# Tuning a nanobody against a DUF1858 domain-containing protein

The target was a DUF1858 domain-containing protein from Bacillota, and the binder was a 125-residue nanobody. Numbering runs sequentially along each chain and follows no antibody scheme.

Target sequence: MARTITKDMLIPEILEMDPYIANMLMAQGMHCISCYAAAGESLAEAMFVHGYSADDIDVMVNELNDYLKQKEEYEAENDAEARKAAGVEPADASSENV

Starting design: QVQLQESGGGLVQAGGSLRLSCAASGHTFGIQVMGWFRQAPGKEREFVGAILWFEDKISYADSVKDRFTISRDNAKNTVYLEMNNLKPEDTAVYYCAASRRILRDMSRPEEFDYWGQGTQVTVSS

Co-folded model of the target and the binder:
Amino acid sequence: MARTITKDMLIPEILEMDPYIANMLMAQGMHCISCYAAAGESLAEAMFVHGYSADDIDVMVNELNDYLKQKEEYEAENDAEARKAAGVEPADASSENV
Amino acid sequence: QVQLQESGGGLVQAGGSLRLSCAASGHTFGIQVMGWFRQAPGKEREFVGAILWFEDKISYADSVKDRFTISRDNAKNTVYLEMNNLKPEDTAVYYCAASRRILRDMSRPEEFDYWGQGTQVTVSS
Repeated sequence: MARTITKDMLIPEILEMDPYIANMLMAQGMHCISCYAAAGESLAEAMFVHGYSADDIDVMVNELNDYLKQKEEYEAENDAEARKAAGVEPADASSENV
Repeated sequence: QVQLQESGGGLVQAGGSLRLSCAASGHTFGIQVMGWFRQAPGKEREFVGAILWFEDKISYADSVKDRFTISRDNAKNTVYLEMNNLKPEDTAVYYCAASRRILRDMSRPEEFDYWGQGTQVTVSS
């Protein structure tokens, strides 16, 4: 799934994609995420207000997209495990090393 | 670029309790897992427990699951290890570890990118 964040996306759009991103931003000092969401600011605008450089914004965007990619893969594995438990049983559950 | 600082270690009598803290600083917003490992002299580093950040999933080693509790500070990249009913065999250097990867198996030390310097816990009989 190719859901990606850009620096020009609005904070409310980003939080609709993944509410946990608010926690990631607050841990880095953006502690009034609801204020930026209410004002309709973009990620870049909110970060500039906090004194972040253009380079810092690019790093943040990359980290957020890496998180989304990893979470997608993790959830896909959860779905595969759920289908296995509810559906046709694979013949061999004993062969894989940990 | 990420620094982990453990605190709270020390000397305690068997049956006693200690609370360890680990605070992450630096470039921390990519951290997805934080946890604890320990190493006694002459032994390999052993998993104690870890927490997956985004869903608060916690895993413990079987040897400690009834006595140790991991928690975190919601507003900070800080994890705690509350150790109760301590035994002499719990004597070790306790290391905080962190990963930028969402891990399904958090017990493997090779999956952790960042390590603290360790804090000594000594349990006397």

All structures and outcomes here were computed, and none was measured.

The starting design laid its three CDR loops against a helical surface. In CDR1, Thr28 hydrogen-bonded to target Gln28, Phe29 rested on target Gln28, Val59, Met60 and Glu63, and Gln32 met target Tyr67. In CDR2, Leu52 and Glu55 contacted target Tyr74, while Phe54 lay against target Tyr20, Tyr67, Lys71 and Tyr74. In CDR3, Ile102 covered target Tyr67, Gln70, Lys71 and Tyr74, and Arg100 and Arg104 formed salt bridges with target Glu63 and Glu77, respectively.

## F29Y/R104I

For predicted binding, F29Y/R104I was severely detrimental. The candidate could not be placed reliably on the target, so its contacts were unknown. Tyrosine added only a hydroxyl to the ring at 29, whereas isoleucine at 104 could not reproduce arginine's salt bridge to target Glu77 or its side-chain hydrogen bonding. Neither swap was isolated, and the starting design stayed.

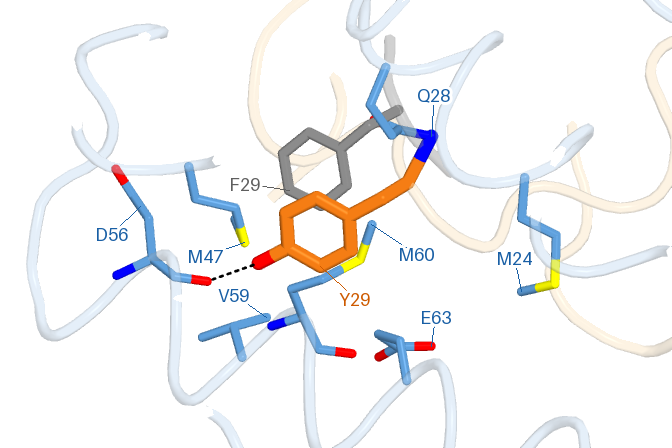
F29Y near target Gln28, Val59, Met60 and Glu63, with the old side chain gray, the new one orange and target residues blue. These views use one predicted model apiece and draw its polar contacts as dashes; a bond that most other predictions lack is treated as absent in the text.

## E55K/R100N/I102V

Bearing E55K/R100N/I102V, the binder was predicted to bind less strongly, and the swaps were dropped. No trustworthy binding geometry emerged. Together they reversed the charge of a residue bonded to target Tyr74, removed the charge paired with target Glu63, and shortened the side chain at 102. Any of these could have mattered.

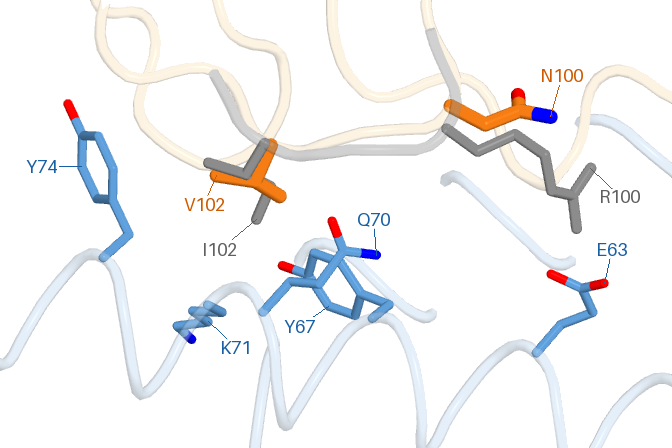
I102V and R100N beside target Glu63, Tyr67, Gln70, Lys71 and Tyr74.

## F29L/R101F/I102H

Relative to the best design so far, predicted affinity after F29L/R101F/I102H fell steeply, and the candidate was discarded. Its position on the target was uncertain. Arg101 in CDR3 had only grazed target Gln70, so losing the ring at 29 or putting polar histidine in Ile102's largely nonpolar surroundings seemed likelier causes.

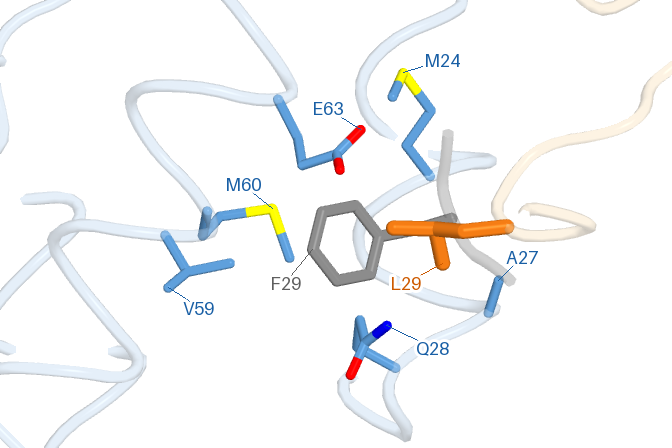
F29L among target Met24, Gln28, Val59, Met60 and Glu63.

## G26T/R104N

Under G26T/R104N, modelled binding was about the same, so the starting design remained. Position 26 in CDR1 made no lasting contact with either side chain. Asn104 gave up the salt bridge but still lay against target Tyr74 and hydrogen-bonded to target Glu77 and Asn78. This suggested that a neutral polar group could stand in for the charge.

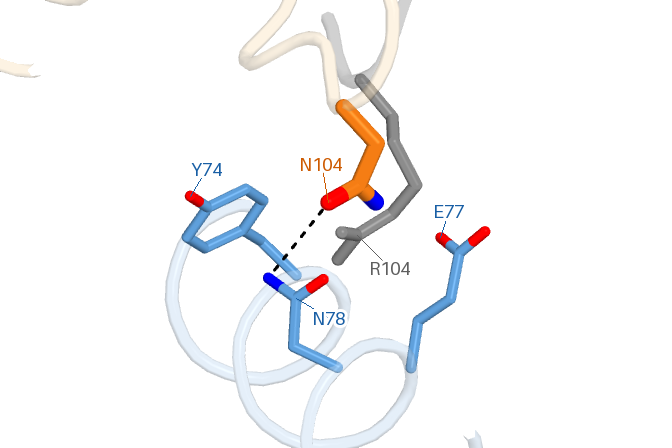
R104N with target Tyr74, Glu77 and Asn78.

## T28S/F29T

In terms of computed binding, T28S/F29T was beneficial, and it became the best design so far. Ser28 kept the hydrogen bond to target Gln28. Thr29 added another to the same residue and traded contact with target Val59 for target Met24. Binder His27 picked up target Val59, while Ile102 lost target Tyr67. The added hydrogen bond may have compensated for the smaller side chain.

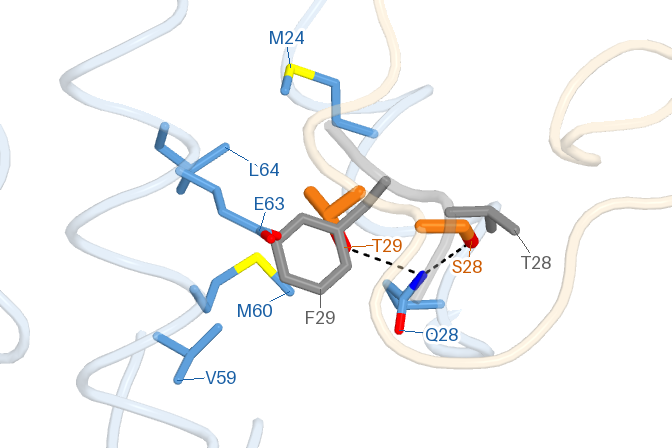
F29T and T28S near target Met24, Gln28, Val59, Met60 and Glu63.

## G30S/F54Y/R104K

With G30S/F54Y/R104K, the binder was expected to bind with roughly unchanged strength, and the swaps were not kept. Tyr54 preserved the ring's packing and added a hydrogen bond to target Glu75. Lys104 formed its salt bridge with target Glu81 instead of Glu77, Ser30 in CDR1 hardly met target Glu63, and binder Lys57 gained a bond to target Tyr74. Losses may have offset these gains: Thr29's packing and Arg100's salt bridge with target Glu63 both disappeared, as did Glu55's packing on target Tyr74.

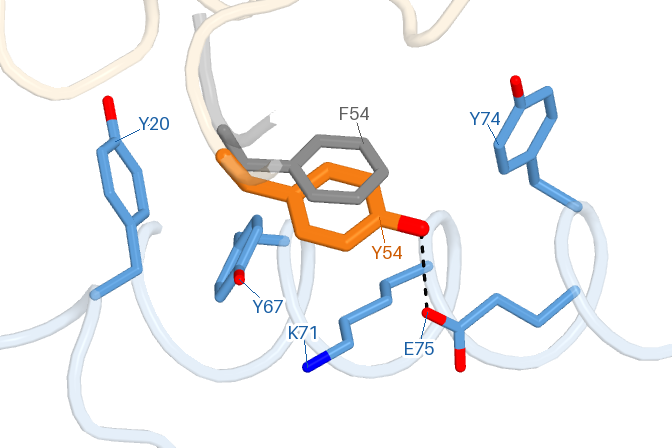
F54Y with target Tyr20, Tyr67, Lys71, Tyr74 and Glu75.

## G30Q/L52V/R101E

Following G30Q/L52V/R101E, predicted affinity dropped far below that of the best design so far, which stayed. Gln30 reached target Glu63, but the shorter Val52 no longer held target Tyr74. Glu101 remained peripheral, although it reversed a charge facing an acidic target. Thr29's hydrogen bond, Arg100's salt bridge and His27's contact with target Val59 also vanished, so the damage extended beyond the swapped sites.

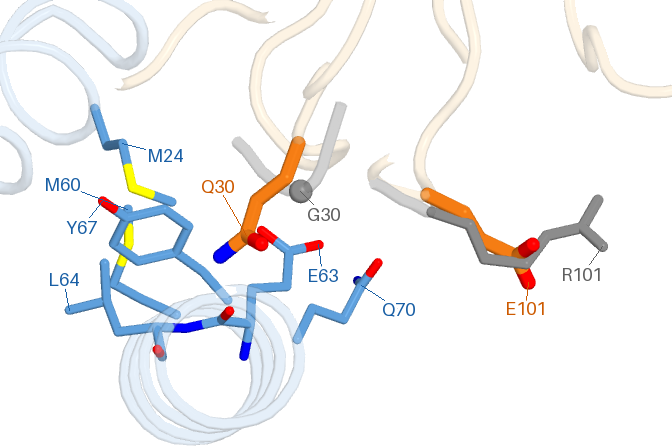
G30Q and R101E near target Glu63, Tyr67 and Gln70.

## T29Y/W53L

Binding was computed to be better under T29Y/W53L, and both swaps were carried forward. Tyr29 restored a ring against target Gln28, Val59, Met60 and Glu63, giving up threonine's hydrogen bond and contact with target Met24. Binder His27 let go of target Val59. Leu53 in CDR2, like the tryptophan before it, only brushed target Tyr20, and framework Asn74 gained a backbone hydrogen bond to target Asn23. Tyrosine could evidently fit at 29, which shifted suspicion for the first candidate toward R104I.

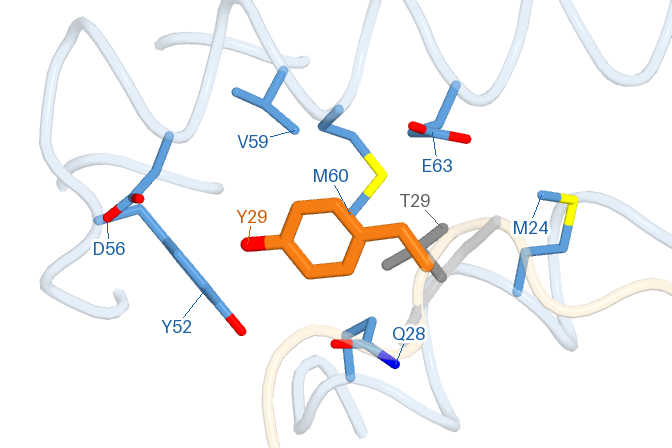
T29Y among target Met24, Gln28, Val59, Met60 and Glu63.

## L52D/K57Y

L52D/K57Y was highly detrimental to predicted binding and was rejected. Asp52 lost leucine's contact with target Tyr74, and Tyr57 in CDR2 made no stable contact where lysine had made a marginal one. Phe54 also lost target Lys71, Glu55 stopped packing on target Tyr74, and the framework bond to target Asn23 disappeared. A short, charged side chain at 52 was probably a poor partner for an aromatic ring.

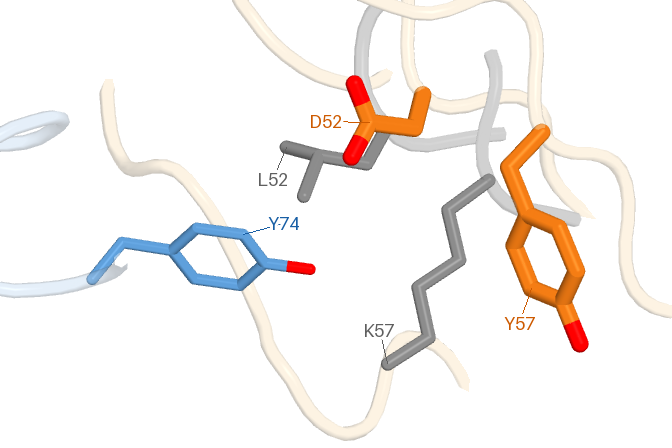
L52D and K57Y beside target Tyr74.

## S28T/Q32H

Carrying S28T/Q32H, the binder was predicted to bind more strongly, making this the best design so far. The restored Thr28 kept the hydrogen bond to target Gln28, His32 took over glutamine's contact with target Tyr67, and Tyr29 now also reached target Met24. Histidine's flat ring may have suited the target tyrosine better, though the contacts changed little and neither swap was tested alone.

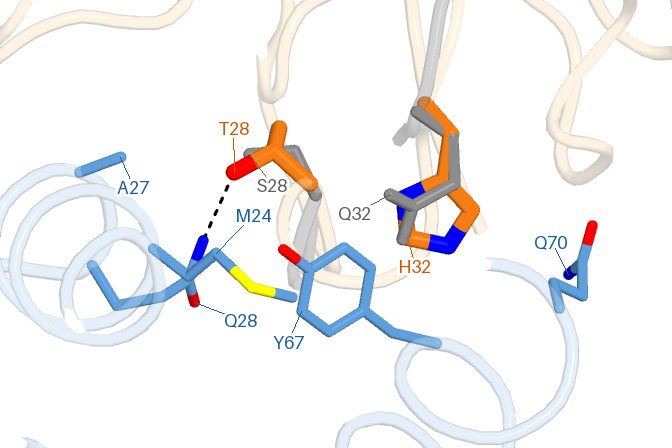
Q32H and S28T with target Met24, Gln28, Tyr67 and Gln70.

## R100H/R101Y/R104L

Against the best design so far, modelled affinity decreased after R100H/R101Y/R104L, and the swaps were set aside. His100 kept the backbone hydrogen bond to target Gln70 but lost the salt bridge to target Glu63. Tyr101 stayed peripheral. Leu104 offered only packing where arginine had paired with target Glu77 and Glu81 and bonded to target Asn78. Framework Arg72 also lost a hydrogen bond to target Tyr20. Stripping these charges from CDR3 probably left the acidic surface poorly matched.

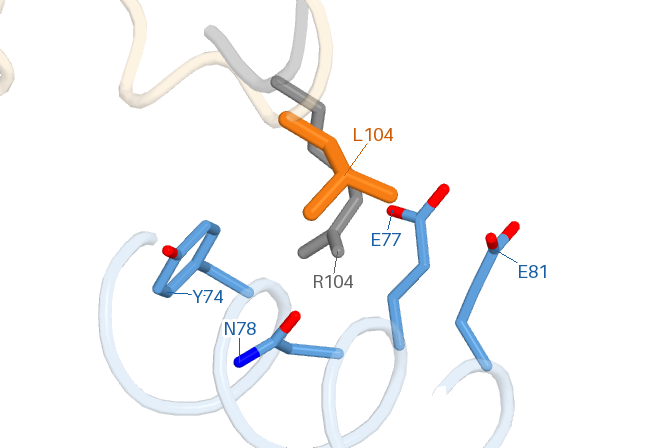
R104L beside target Tyr74, Glu77, Asn78 and Glu81.

## H27V/F54I/I102Q

Under H27V/F54I/I102Q, predicted binding was much worse, and the candidate was dropped. It had no dependable placement on the target. His27 had been marginal, but Phe54 and Ile102 had both covered target Tyr67, Lys71 and Tyr74. Removing one's ring while making the other polar may have undermined that shared patch.

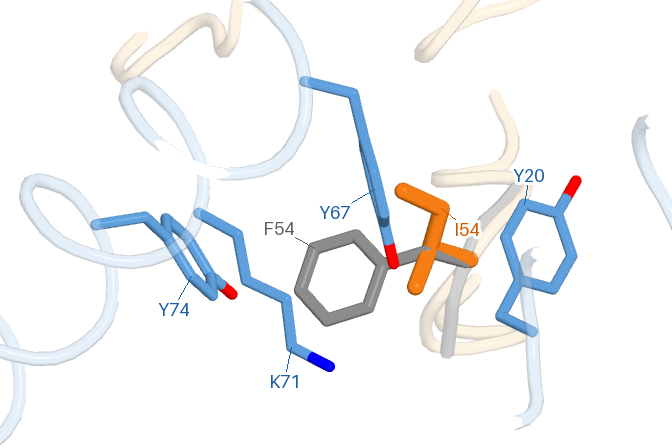
F54I laid onto the earlier design's pose, with target Tyr20, Tyr67, Lys71 and Tyr74.

## Y29R/L53K/K57Q

As for expected binding, Y29R/L53K/K57Q was very damaging and was not kept. The modelling did not settle on a convincing complex. Leu53 and Lys57 had contributed little direct contact, so a plausible cause was replacing Tyr29's ring with a flexible, charged arginine beside target Met24, Val59 and Met60.

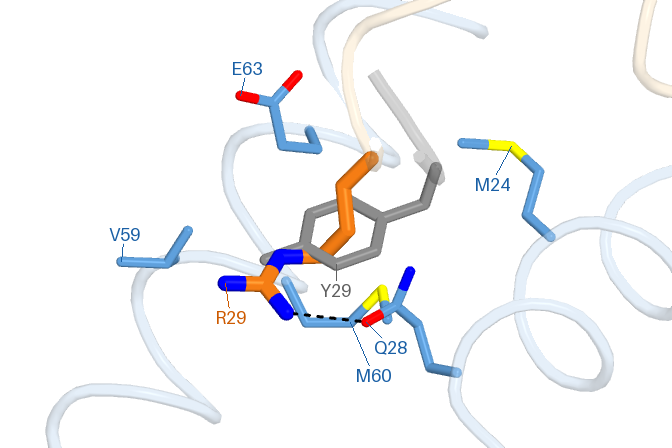
Y29R among target Met24, Gln28, Val59, Met60 and Glu63.

## F54I/I102M

With F54I/I102M, the binder was computed to bind less strongly, so the best design so far stood. Met102 reproduced isoleucine's contacts, including the backbone hydrogen bond to target Gln70. Ile54 kept target Tyr20 and Tyr67 but no longer reached Lys71 or Tyr74. Leu53 gained a backbone bond to target Tyr20, while Arg104 lost its salt bridge to target Glu77. The contacts pointed mainly to the missing ring at 54.

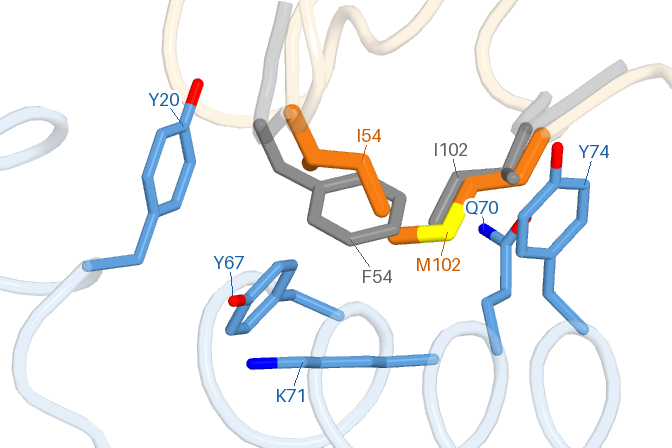
I102M and F54I with target Tyr20, Tyr67, Gln70, Lys71 and Tyr74.

## L52Q/F54S

Predicted affinity following L52Q/F54S fell far short of the best design so far, and the pair was discarded. Gln52 still touched target Tyr74, but Ser54 lost target Lys71 and Tyr74. Glu55 exchanged its bond to target Tyr74 for a salt bridge with target Lys71, and came close to the like-charged target Glu75. In the framework, Arg72 lost its bond to target Tyr20 and Asn77 gained one to target Ala27. The new polar contacts apparently could not replace hydrophobic packing.

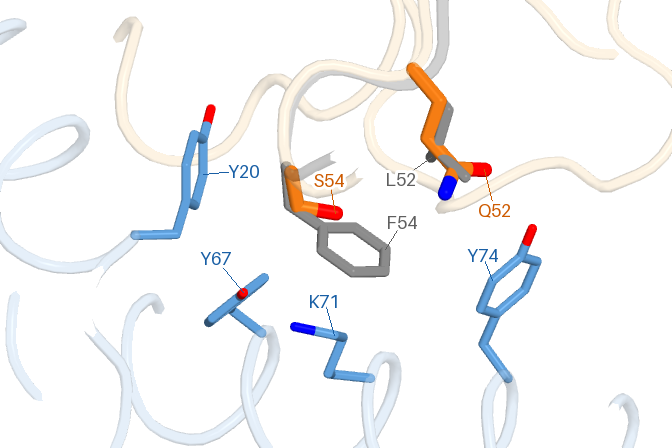
F54S and L52Q near target Tyr20, Tyr67, Lys71 and Tyr74.

## G30S/F54Y/R104K on the updated design

Under G30S/F54Y/R104K, modelled binding was better this time, and all three swaps were adopted. Tyr54 again bonded to target Glu75, and Lys104 paired with target Glu81 and bonded to target Asn78, without arginine's bridge to target Glu77. Glu55 again lost its packing on target Tyr74. However, Ser30 now sat against target Glu63, and Arg100 kept its salt bridge. The intervening swaps at 28, 29, 32 and 53 may have supported this arrangement, which shows why a neutral set can deserve a second test.

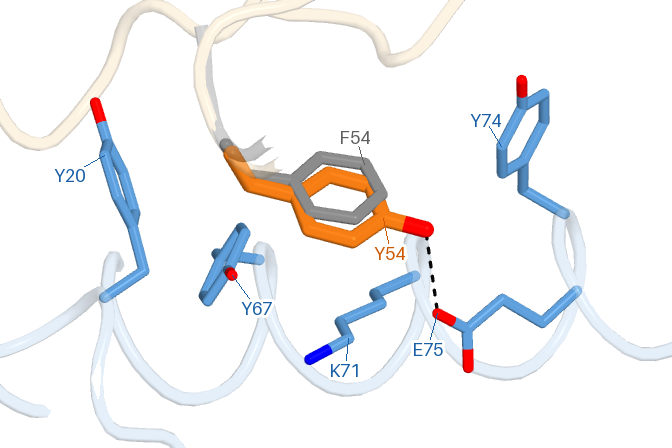
F54Y beside target Tyr20, Tyr67, Lys71, Tyr74 and Glu75.

## S30G/H32N

For computed binding, S30G/H32N was strongly detrimental, and it was rejected. Gly30 all but lost target Glu63, and the smaller Asn32 only skimmed target Tyr67 and Gln70. Glycine had served at 30 in earlier designs, so the lost packing at 32 was the likelier cause, although these small contact changes did not fully explain so large a drop.

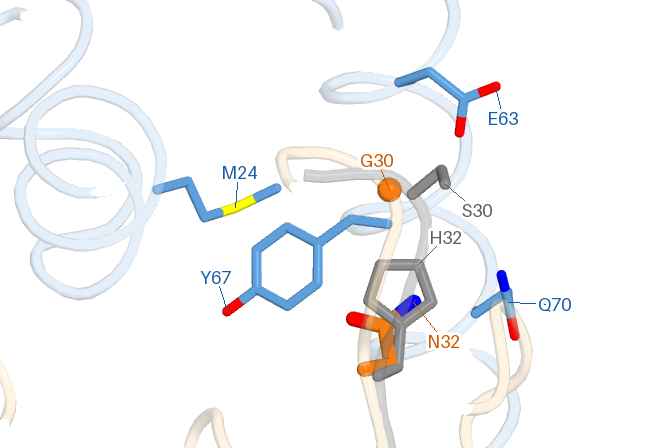
H32N and S30G near target Met24, Glu63, Tyr67 and Gln70.

## Y29F/L52N

Bearing Y29F/L52N, the binder was predicted to bind far less strongly, and the swaps were dropped. No reliable complex was obtained. Phenylalanine had fitted at 29 in the starting design, so suspicion fell on replacing Leu52, a hydrophobic partner of target Tyr74, with small, polar asparagine.

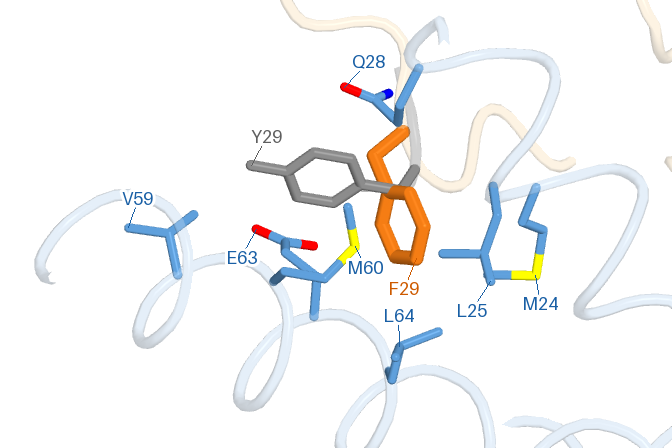
Y29F among target Met24, Gln28, Val59, Met60 and Glu63.

## The overall best design

The best design differed from the start by F29Y/G30S/Q32H/W53L/F54Y/R104K. Its interface was modelled with confidence, and its predicted binding was far better than the starting design's.

Final sequence: QVQLQESGGGLVQAGGSLRLSCAASGHTYSIHVMGWFRQAPGKEREFVGAILLYEDKISYADSVKDRFTISRDNAKNTVYLEMNNLKPEDTAVYYCAASRRILKDMSRPEEFDYWGQGTQVTVSS

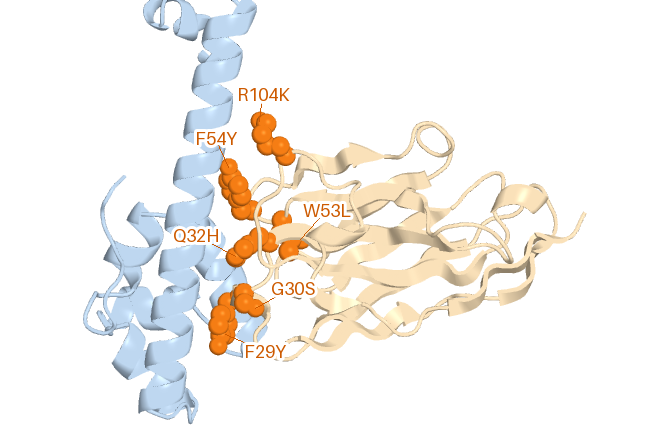
The whole final complex, with the target pale blue, the binder pale orange and the side chains that differ from the start as orange spheres.

## What this target wants from a binder

The predictions favored nonpolar and aromatic coverage of target Tyr20, Tyr67, Lys71 and Tyr74, supplied by binder Leu52, a ring at 54 and Ile102. Tyrosine at 54 also reached target Glu75. Every candidate that replaced Leu52, Ile102 or the ring at 54 fared worse, though always alongside other swaps.

In CDR1, they favored a small hydroxyl side chain at 28 for target Gln28, and Tyr29 against target Met24, Val59 and Met60, where phenylalanine and threonine also fitted. Ser30 and His32 added packing on target Glu63 and Tyr67.

At the acidic edges, they favored Arg100 facing target Glu63 and a hydrogen-bonding side chain at 104 facing target Glu77, Asn78 and Glu81. Lysine, arginine and asparagine all served at 104.

The predictions argued against shortening Leu52 or making it polar, removing the ring at 54, and placing polar residues at 102 or purely hydrophobic ones at 104. Arginine at 29 and asparagine at 32 also looked unfavorable. Because the swaps came in groups, each of these preferences remains an inference.